# Reading a Two-Helix Binder Against a Polymerase Surface

The target is an RNA-dependent RNA polymerase from Bifidobacterium, possibly only one domain of it.

Target sequence: MVMKQIRTDGTFVTVAQAASRLGISPRRVRALAEQGTLSVADIEQHSLLISNESVLAYRARPRSAGRPLSPRMAFAALYLIAGLPTTWITPQERYRIRTMLKSTDARHLSETVRMRATRTCFWAHHSDIQTIRRYIVPSGCTGQTAQTFQLESPSILEGYLSAAISASLMKRTFIRENASPTTLIIHTANFLPPHGDEMPLSVCAADLAQSPDPRESNAGLDMLDSMLLDFSRKDHHAITSS

Starting binder sequence: SEEELKKDFEMEKPHVLPVPFNDEEEEGETEEERELRRRILIDMIEVFLENYGDVMPEEVRERLEERLRELQQ

The structures are computed, and each change in binding is likewise a prediction, not a measurement.

## Between helix 1 and helix 2

Does the Asp8Asn + Met44Tyr mutant retain, exceed or fall short of the predicted binding of the reference, which for now is the starting design?

Result: It is predicted to fall far short, so the starting design stays the reference. In the reference, Asp8 on the binder's helix 1 hydrogen-bonds to the target's His125, while Met44 on helix 2 packs against target Thr131, Arg172 and Thr173. The mutant's modelled placement is too uncertain to show what replaces these contacts. Asn lacks Asp's negative charge, which may matter beside His125, but the two substitutions were made together and the loss can't be divided between them.

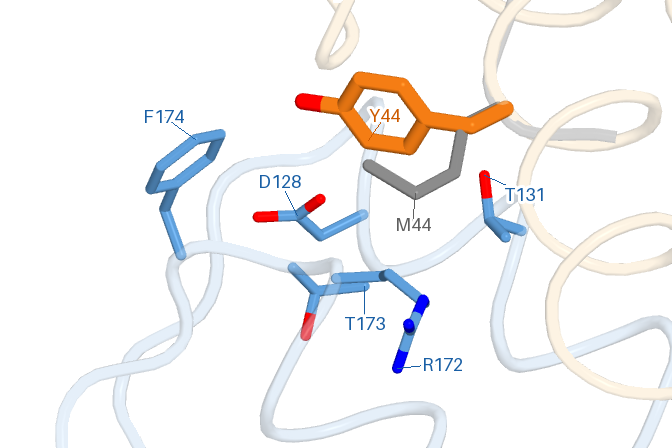
Met44Tyr, with the old side chain in gray, the new one in orange and target residues, including Thr131, Arg172 and Thr173, in blue. Each close-up shows one of several predicted models, with close polar atoms joined by dashes; the text follows the consensus of the predictions, so the two can differ.

Is predicted binding to the target preserved in the Leu41Lys + Val47Ile mutant?

Result: Preserved and greatly improved, by prediction; both substitutions are carried into the new reference. On helix 2, Leu41 packed on target Arg172, and Lys41 makes no steady contact. Val47 touched Ser127 and Gln130; Ile47 still does, and also reaches Thr131 and Arg134. Ile's slightly larger greasy side chain probably accounts for that wider contact. Elsewhere, Val19 gains packing on Arg172, while Glu12 loses a hydrogen bond to His125, Tyr52 loses one to Ser127, and Met44 no longer packs on Thr173. How much each substitution contributes remains open.

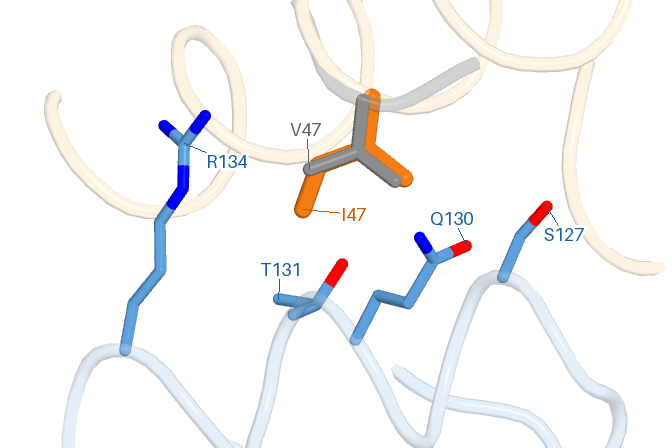
Val47Ile, with the old binder laid onto the new pose, near target Ser127, Gln130, Thr131 and Arg134.

Is the His15Tyr + Ile47Met mutant a better predicted binder than the reference?

Result: No, it is predicted to be a much poorer binder, and the reference stands. His15, on helix 1, packs on target His125 and Phe174; Ile47 covers Ser127, Gln130, Thr131 and Arg134. The mutant has no dependable modelled pose, so its new contacts can't be read. Met is greasy too, but it lacks Ile's branch next to the backbone, and may fill the same spot less well. Tyr15 could equally be at fault.

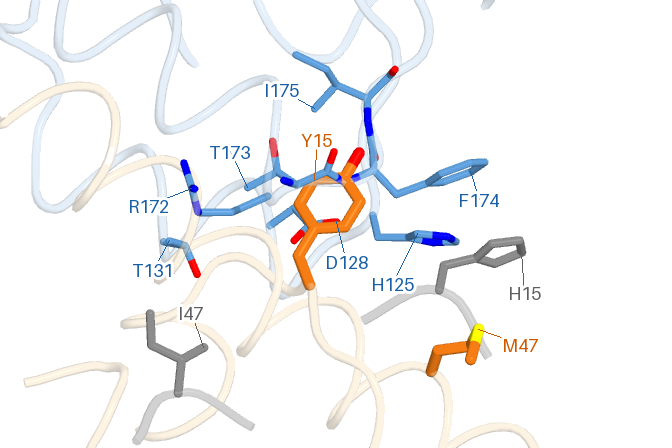
Ile47Met and His15Tyr, with the mutant laid onto the earlier pose, near target residues including His125, Thr131, Arg172 and Phe174.

## The loop and the first turns of helix 2

Suppose the Glu26Phe + Arg37Phe mutant were built: would it be expected to beat the reference?

Result: Probably not; it is predicted to fall far short, and neither substitution is kept. Glu26 sits in the loop between the helices and forms salt bridges with the target's Lys171 and Arg172. Phe26 instead packs on Arg172, with a hydrogen bond from its own backbone to that residue. On helix 2, Arg37 packs on Arg172 despite the like charge, whereas Phe37 moves to Ser168. The likeliest cost is the lost negative charge opposite two positive residues, though Arg37Phe may contribute.

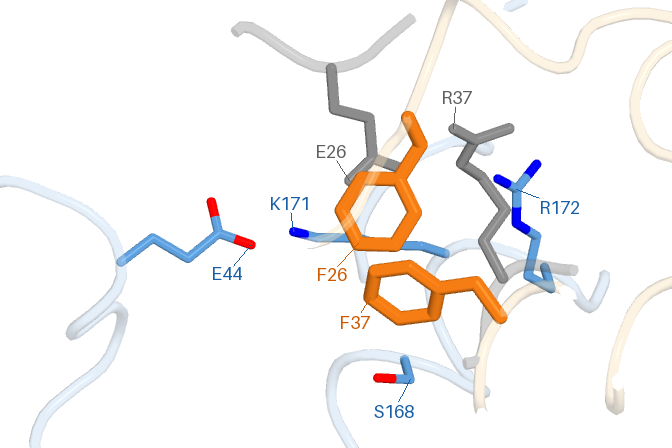
Glu26Phe and Arg37Phe, near target Ser168, Lys171 and Arg172.

Does the Leu36Met + Ile40Tyr mutant retain, exceed or fall short of the reference's predicted binding?

Result: It is predicted to fall far short, and the reference is unchanged. Both positions lie on helix 2. Leu36 packs on target Ile165 and Ser168, and Ile40 sits among Tyr135, Ser168, Leu169 and Arg172. No trustworthy placement emerges for the mutant. Tyr is considerably bulkier than Ile and may not fit among those four residues, but Leu36Met came with it and can't be cleared.

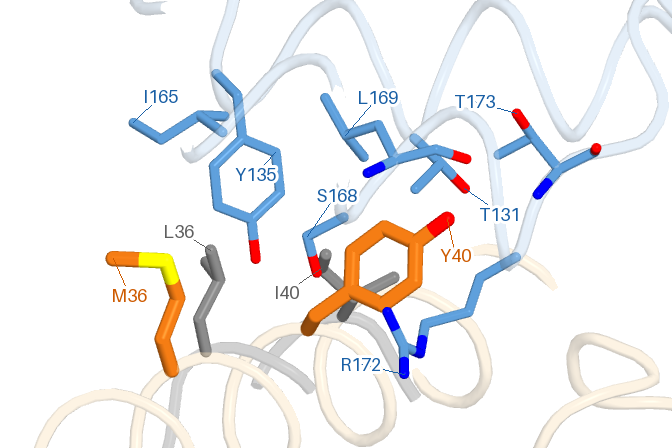
Ile40Tyr and Leu36Met, with the mutant laid onto the earlier pose, near target residues including Tyr135, Ile165, Ser168 and Leu169.

Is predicted binding preserved in the Glu26Asp + Asp43Asn mutant?

Result: No, it is predicted to be greatly reduced, so both positions revert. Asp43, on helix 2, forms a salt bridge with the target's Arg134, hydrogen-bonds to Tyr135 and packs on both. Glu26 holds Lys171 and Arg172 from the loop. The mutant's pose is too unsure to give new contacts. Asn43 is close to Asp in size but uncharged, so it can't form the salt bridge with Arg134, a plausible source of the loss. Asp26 keeps its charge on a shorter side chain, and its share is unknown.

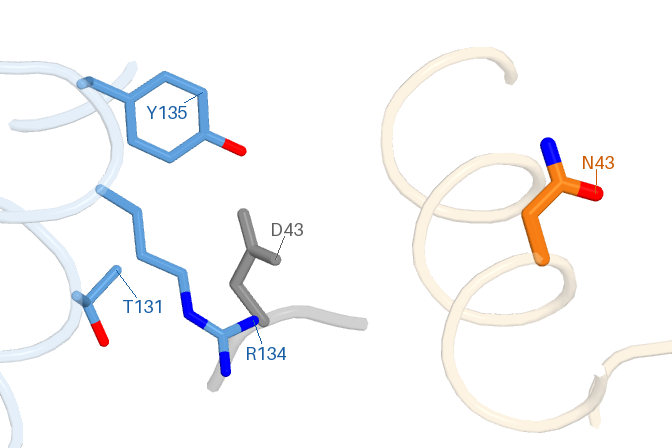
Asp43Asn, with the mutant laid onto the earlier pose, near target Thr131, Arg134 and Tyr135.

Is the Glu26Pro + Glu46Asp mutant the better predicted binder, compared with the reference?

Result: No, it is predicted to be much poorer, and the reference carries on. Pro26 has no steady contact with the target, so the salt bridges to Lys171 and Arg172 vanish. On helix 2, Glu46 forms a salt bridge with target Arg134; Asp46 has only a marginal contact there. Glu12 also loses a hydrogen bond to the backbone of Ser127. Pro has no charge and Asp is shorter than Glu, so both ionic contacts probably suffer, in proportions this pair can't reveal.

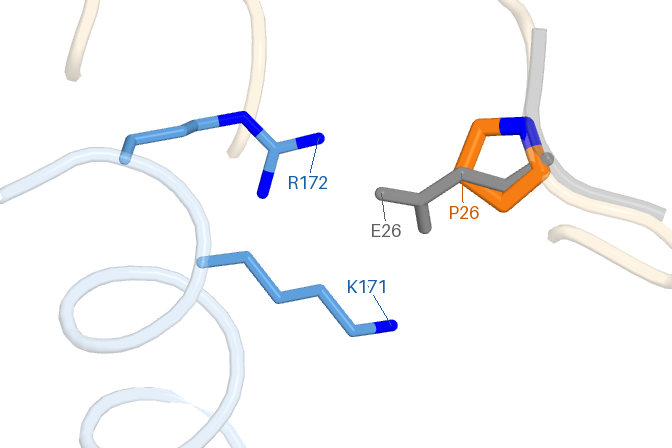
Glu26Pro, near target Lys171 and Arg172.

## Greasy and charged positions along both helices

If the His15Ile + Ile47Ser mutant were made, would it be expected to outdo the reference?

Result: Probably not; it is predicted to fall far short, and the reference keeps His15 and Ile47. Those residues pack on His125 and Phe174, and on Ser127, Gln130, Thr131 and Arg134, respectively. The modelled mutant doesn't settle into a pose worth interpreting. Ser is small and polar, so it probably gives up much of Ile47's packing. The effect of exchanging His15 for a greasy Ile can't be separated out.

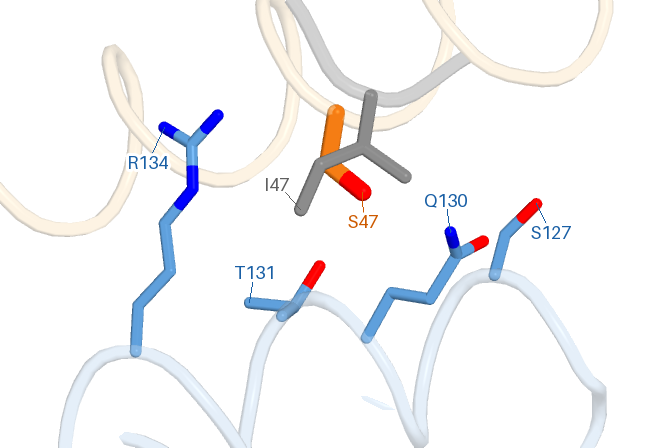
Ile47Ser, with the mutant laid onto the earlier pose, near target Ser127, Gln130, Thr131 and Arg134.

Does the Leu36Gly + Ile40Lys mutant retain, exceed or fall short of the reference's predicted binding?

Result: It falls far short by prediction, and the reference stays. Leu36 and Ile40 are the greasy pair that packs on target residues from Tyr135 to Arg172. The new pose is unreliable. Gly has no side chain with which to pack, and Lys brings a positive charge close to Arg172; either change could plausibly hurt, and nothing here tells which matters more.

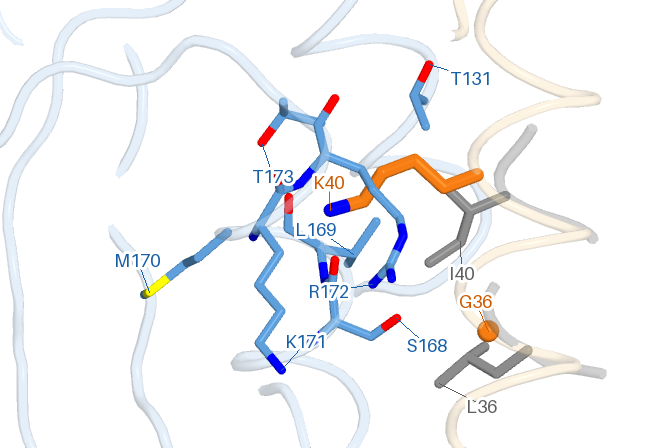
Ile40Lys and Leu36Gly, with the mutant laid onto the earlier pose, near target residues including Ser168, Leu169 and Arg172.

Is predicted binding preserved in the Glu33Tyr + Arg37Trp mutant?

Result: No, it is predicted to be greatly reduced, and neither substitution is retained. Glu33, early in helix 2, has no steady contact in the reference, while Tyr33 packs on target Ser168. Trp37 still packs on Arg172, as Arg37 did. However, Glu26 loses its salt bridge with Arg172. That lost ionic contact may explain part of the drop, but the contacts don't fully account for its size. Added aromatic surface evidently isn't enough here.

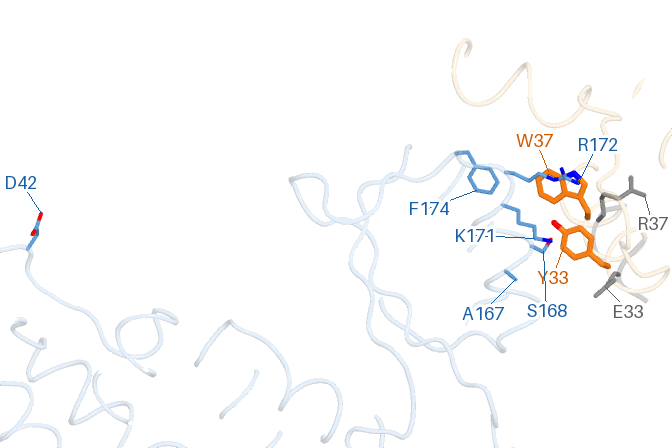
Arg37Trp and Glu33Tyr, near target residues including Ser168, Lys171 and Arg172.

Is the Glu46Met + Ile47Leu mutant a better predicted binder than the reference?

Result: No, it is predicted to be a much poorer one, so Glu46 and Ile47 remain. These neighbours on helix 2 both meet the target's Arg134, Glu46 through a salt bridge and Ile47 through packing. The mutant's contacts can't be read with confidence. Met has no charge to pair with Arg134, a likely cost. Leu matches Ile in size and greasiness but branches farther from the backbone, so a poorer fit is possible too.

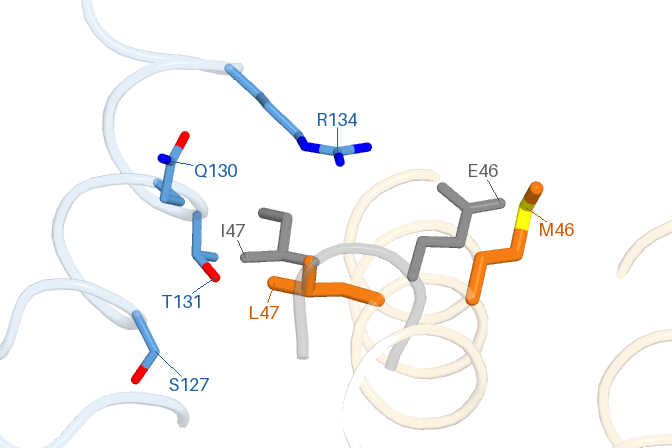
Ile47Leu and Glu46Met, near target Ser127, Gln130, Thr131 and Arg134.

## Helix 1 facing His125 to Asp128

Suppose the Glu12Gln + Glu46Arg mutant were built: would it be expected to beat the reference?

Result: Probably not; it is predicted to fall far short, and the reference is kept. Glu12, on helix 1, packs on target His125, His126 and Ser127, and its side chain hydrogen-bonds to Ser127 and to the backbone of His126 and Ser127. The mutant has no firm pose to compare. Arg46 would set a positive charge against the target's positive Arg134, which probably repels it. Gln12, similar in size to Glu but neutral, may or may not add to the loss.

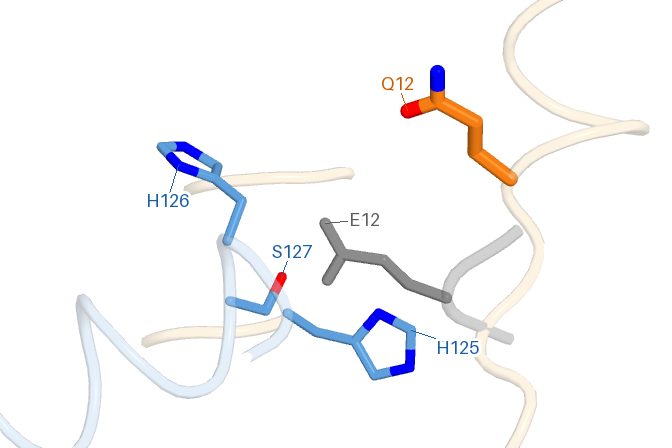
Glu12Gln, with the mutant laid onto the earlier pose, near target His125, His126 and Ser127.

Does the Glu12Arg + Pro20Val mutant retain, exceed or fall short of the reference's predicted binding?

Result: It is predicted to exceed it, plainly, and both substitutions join the reference. Arg12 packs on His125, keeps a hydrogen bond to Ser127 and gains a salt bridge with the target's Asp128, while giving up Glu12's contacts with His126. Opposite charges at Asp128 are the likely benefit. Position 20, near the end of helix 1, has no steady contact before or after. Asp8 gains hydrogen bonds to His125 and His126, and Leu36 gains packing on Tyr135; His15 loses His125, and Met44 loses Thr131.

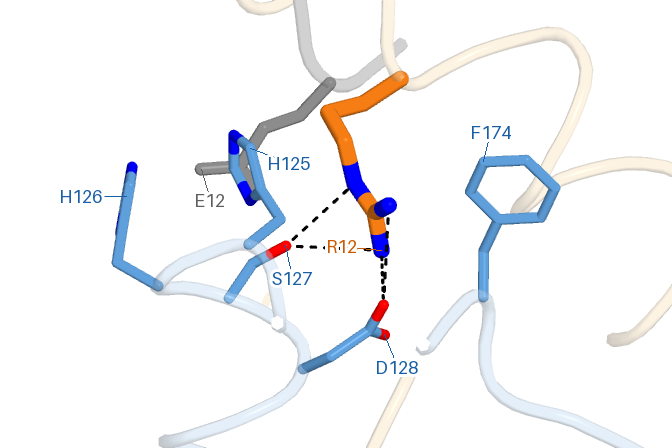
Glu12Arg, near target His125, His126, Ser127, Asp128 and Phe174.

Is predicted binding preserved in the Met11Val + Arg12Ile mutant?

Result: No, it is predicted to be plainly reduced, so Met11 and Arg12 stay. Ile12 packs on target His125 and Phe174, but the hydrogen bond to Ser127 and the salt bridge with Asp128 are gone. A neutral, greasy side chain can't replace either, which probably explains the decline. Met11 made only a glancing contact with His125, and Val11 makes none that is steady. A new hydrogen bond from Tyr52 to His126 doesn't rescue the mutant.

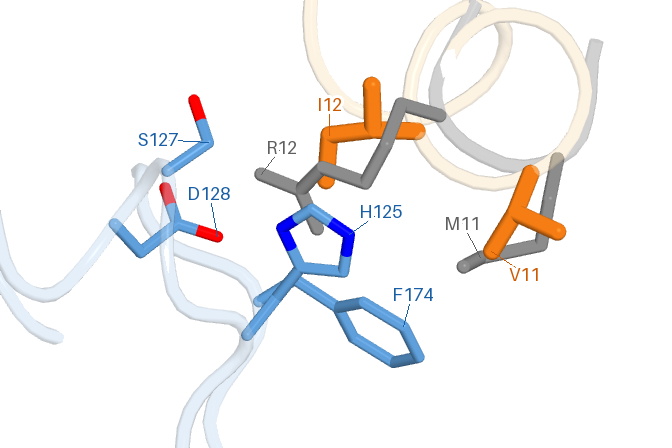
Arg12Ile and Met11Val, near target His125, Ser127, Asp128 and Phe174.

Is the Met11Asn + Arg12Tyr mutant the better predicted binder?

Result: No, it is predicted to be plainly poorer, and the reference holds. Tyr12 packs on His125, Ser127, Asp128 and Phe174 and hydrogen-bonds to Asp128. Asn51 and Tyr52 also gain hydrogen bonds, to Ser127 and His126, while Ile40's backbone loses one to Tyr135. Despite its broader contact, Tyr lacks Arg's positive charge opposite Asp128, a plausible reason for the loss. Asn11 has no steady contact, though its influence can't be excluded.

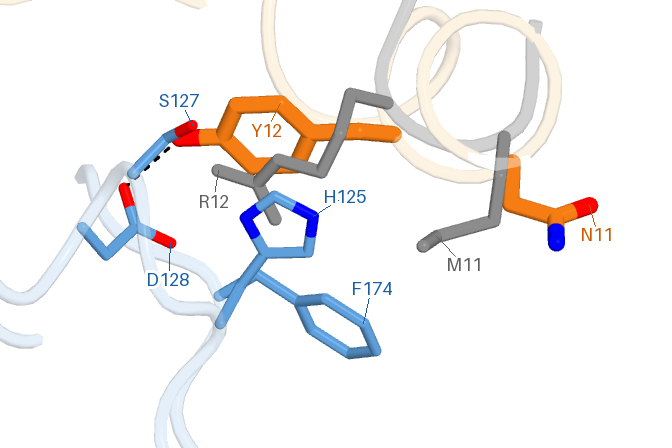
Arg12Tyr and Met11Asn, near target His125, Ser127, Asp128 and Phe174.

If the Arg12Asn + Ile47Gln mutant were made, would it be expected to surpass the reference?

Result: Probably not; it is predicted to fall far short, and neither change is adopted. The reference has Arg12 paired with Asp128 and Ile47 packed over Ser127, Gln130, Thr131 and Arg134. The mutant's placement is too doubtful for a contact-by-contact comparison. Asn is shorter and uncharged, so the salt bridge is probably lost; Gln47 is more polar than Ile and may pack less well. The two effects remain entangled.

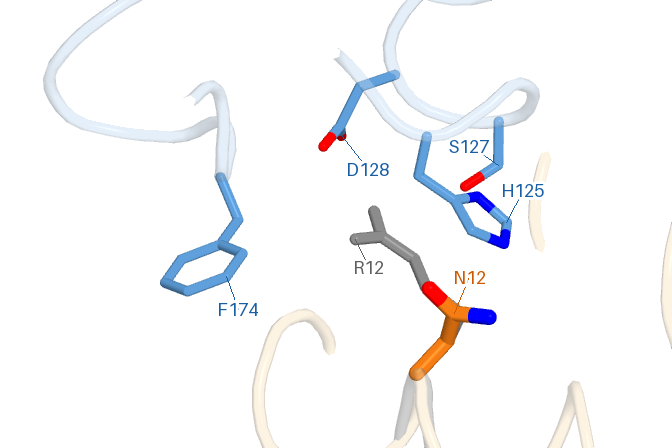
Arg12Asn, with the mutant laid onto the earlier pose, near target His125, Ser127, Asp128 and Phe174.

## Helix 2 facing Tyr135 and Arg172

Does the Leu36Met + Met44Tyr mutant retain, exceed or fall short of the reference's predicted binding?

Result: It is predicted to fall far short, and the reference is unchanged. Met36 still packs on target Tyr135 and Ile165 but loses Ser168. Tyr44 gains much: packing on Thr131 and Thr173 as well as Arg172, and hydrogen bonds to Asp128 and to the backbone of Arg172. Meanwhile Arg39 stops packing on Tyr135, and Ile40's backbone loses its hydrogen bond there. These contacts don't explain so large a drop.

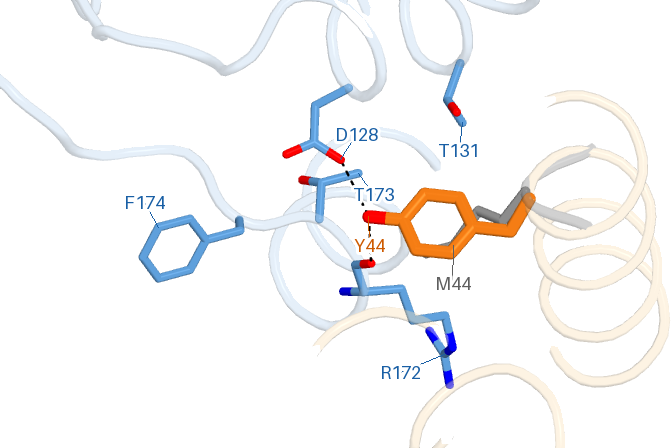
Met44Tyr, near target Asp128, Thr131, Arg172, Thr173 and Phe174.

## The best design and what this surface wants

The overall best is the starting design with Leu41Lys, Val47Ile, Glu12Arg and Pro20Val. It is predicted to bind far better than the start.

Best binder sequence: SEEELKKDFEMRKPHVLPVVFNDEEEEGETEEERELRRRIKIDMIEIFLENYGDVMPEEVRERLEERLRELQQ

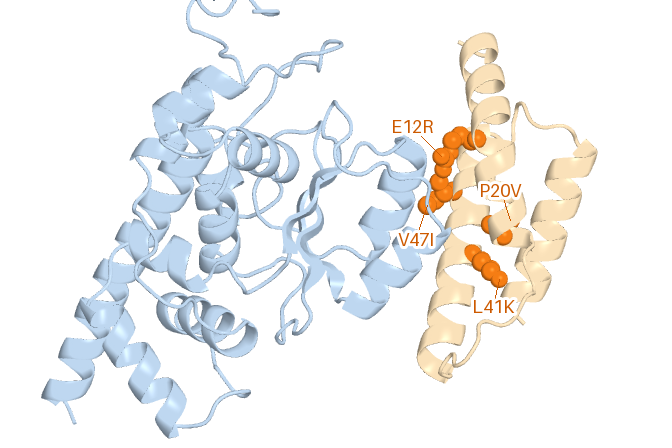
The whole final complex, with the target in pale blue, the binder in pale orange and the side chains that differ from the start as orange spheres.

The predictions favor a binder that matches charges at the edges and packs compact greasy side chains between them. At position 12, they favor a positive Arg facing the target's Asp128; Ile, Tyr and Asn all did worse in its place, each alongside another change. At positions 26, 43 and 46, they favor keeping the negative side chains that meet Lys171, Arg172 and Arg134. Shortening Glu to Asp at 26 or 46 also accompanied large losses, so length may matter as well as charge.

Along helix 2, Leu36 and Ile40 suit the patch from Tyr135 to Arg172, and Ile47 suits the one from Ser127 to Arg134. At 47, Met, Leu, Ser and Gln all appeared in losing pairs, suggesting that shape counts along with greasiness. Leaving Arg37 in place is also favored, despite its like-charged neighbour Arg172: both aromatic replacements came with large losses.

Asp8, His15 and Met44 are best left alone too, though no substitution there was tested by itself. The gains from Lys41 and Val20 are equally unproven, since neither makes a steady contact. What to avoid is clearer: neutralizing or reversing the charges that pair with the target, and adding bulk or aromatic surface simply to collect contacts. Tyr44 and Tyr12 both touched more of the target, yet their mutants were predicted to bind worse.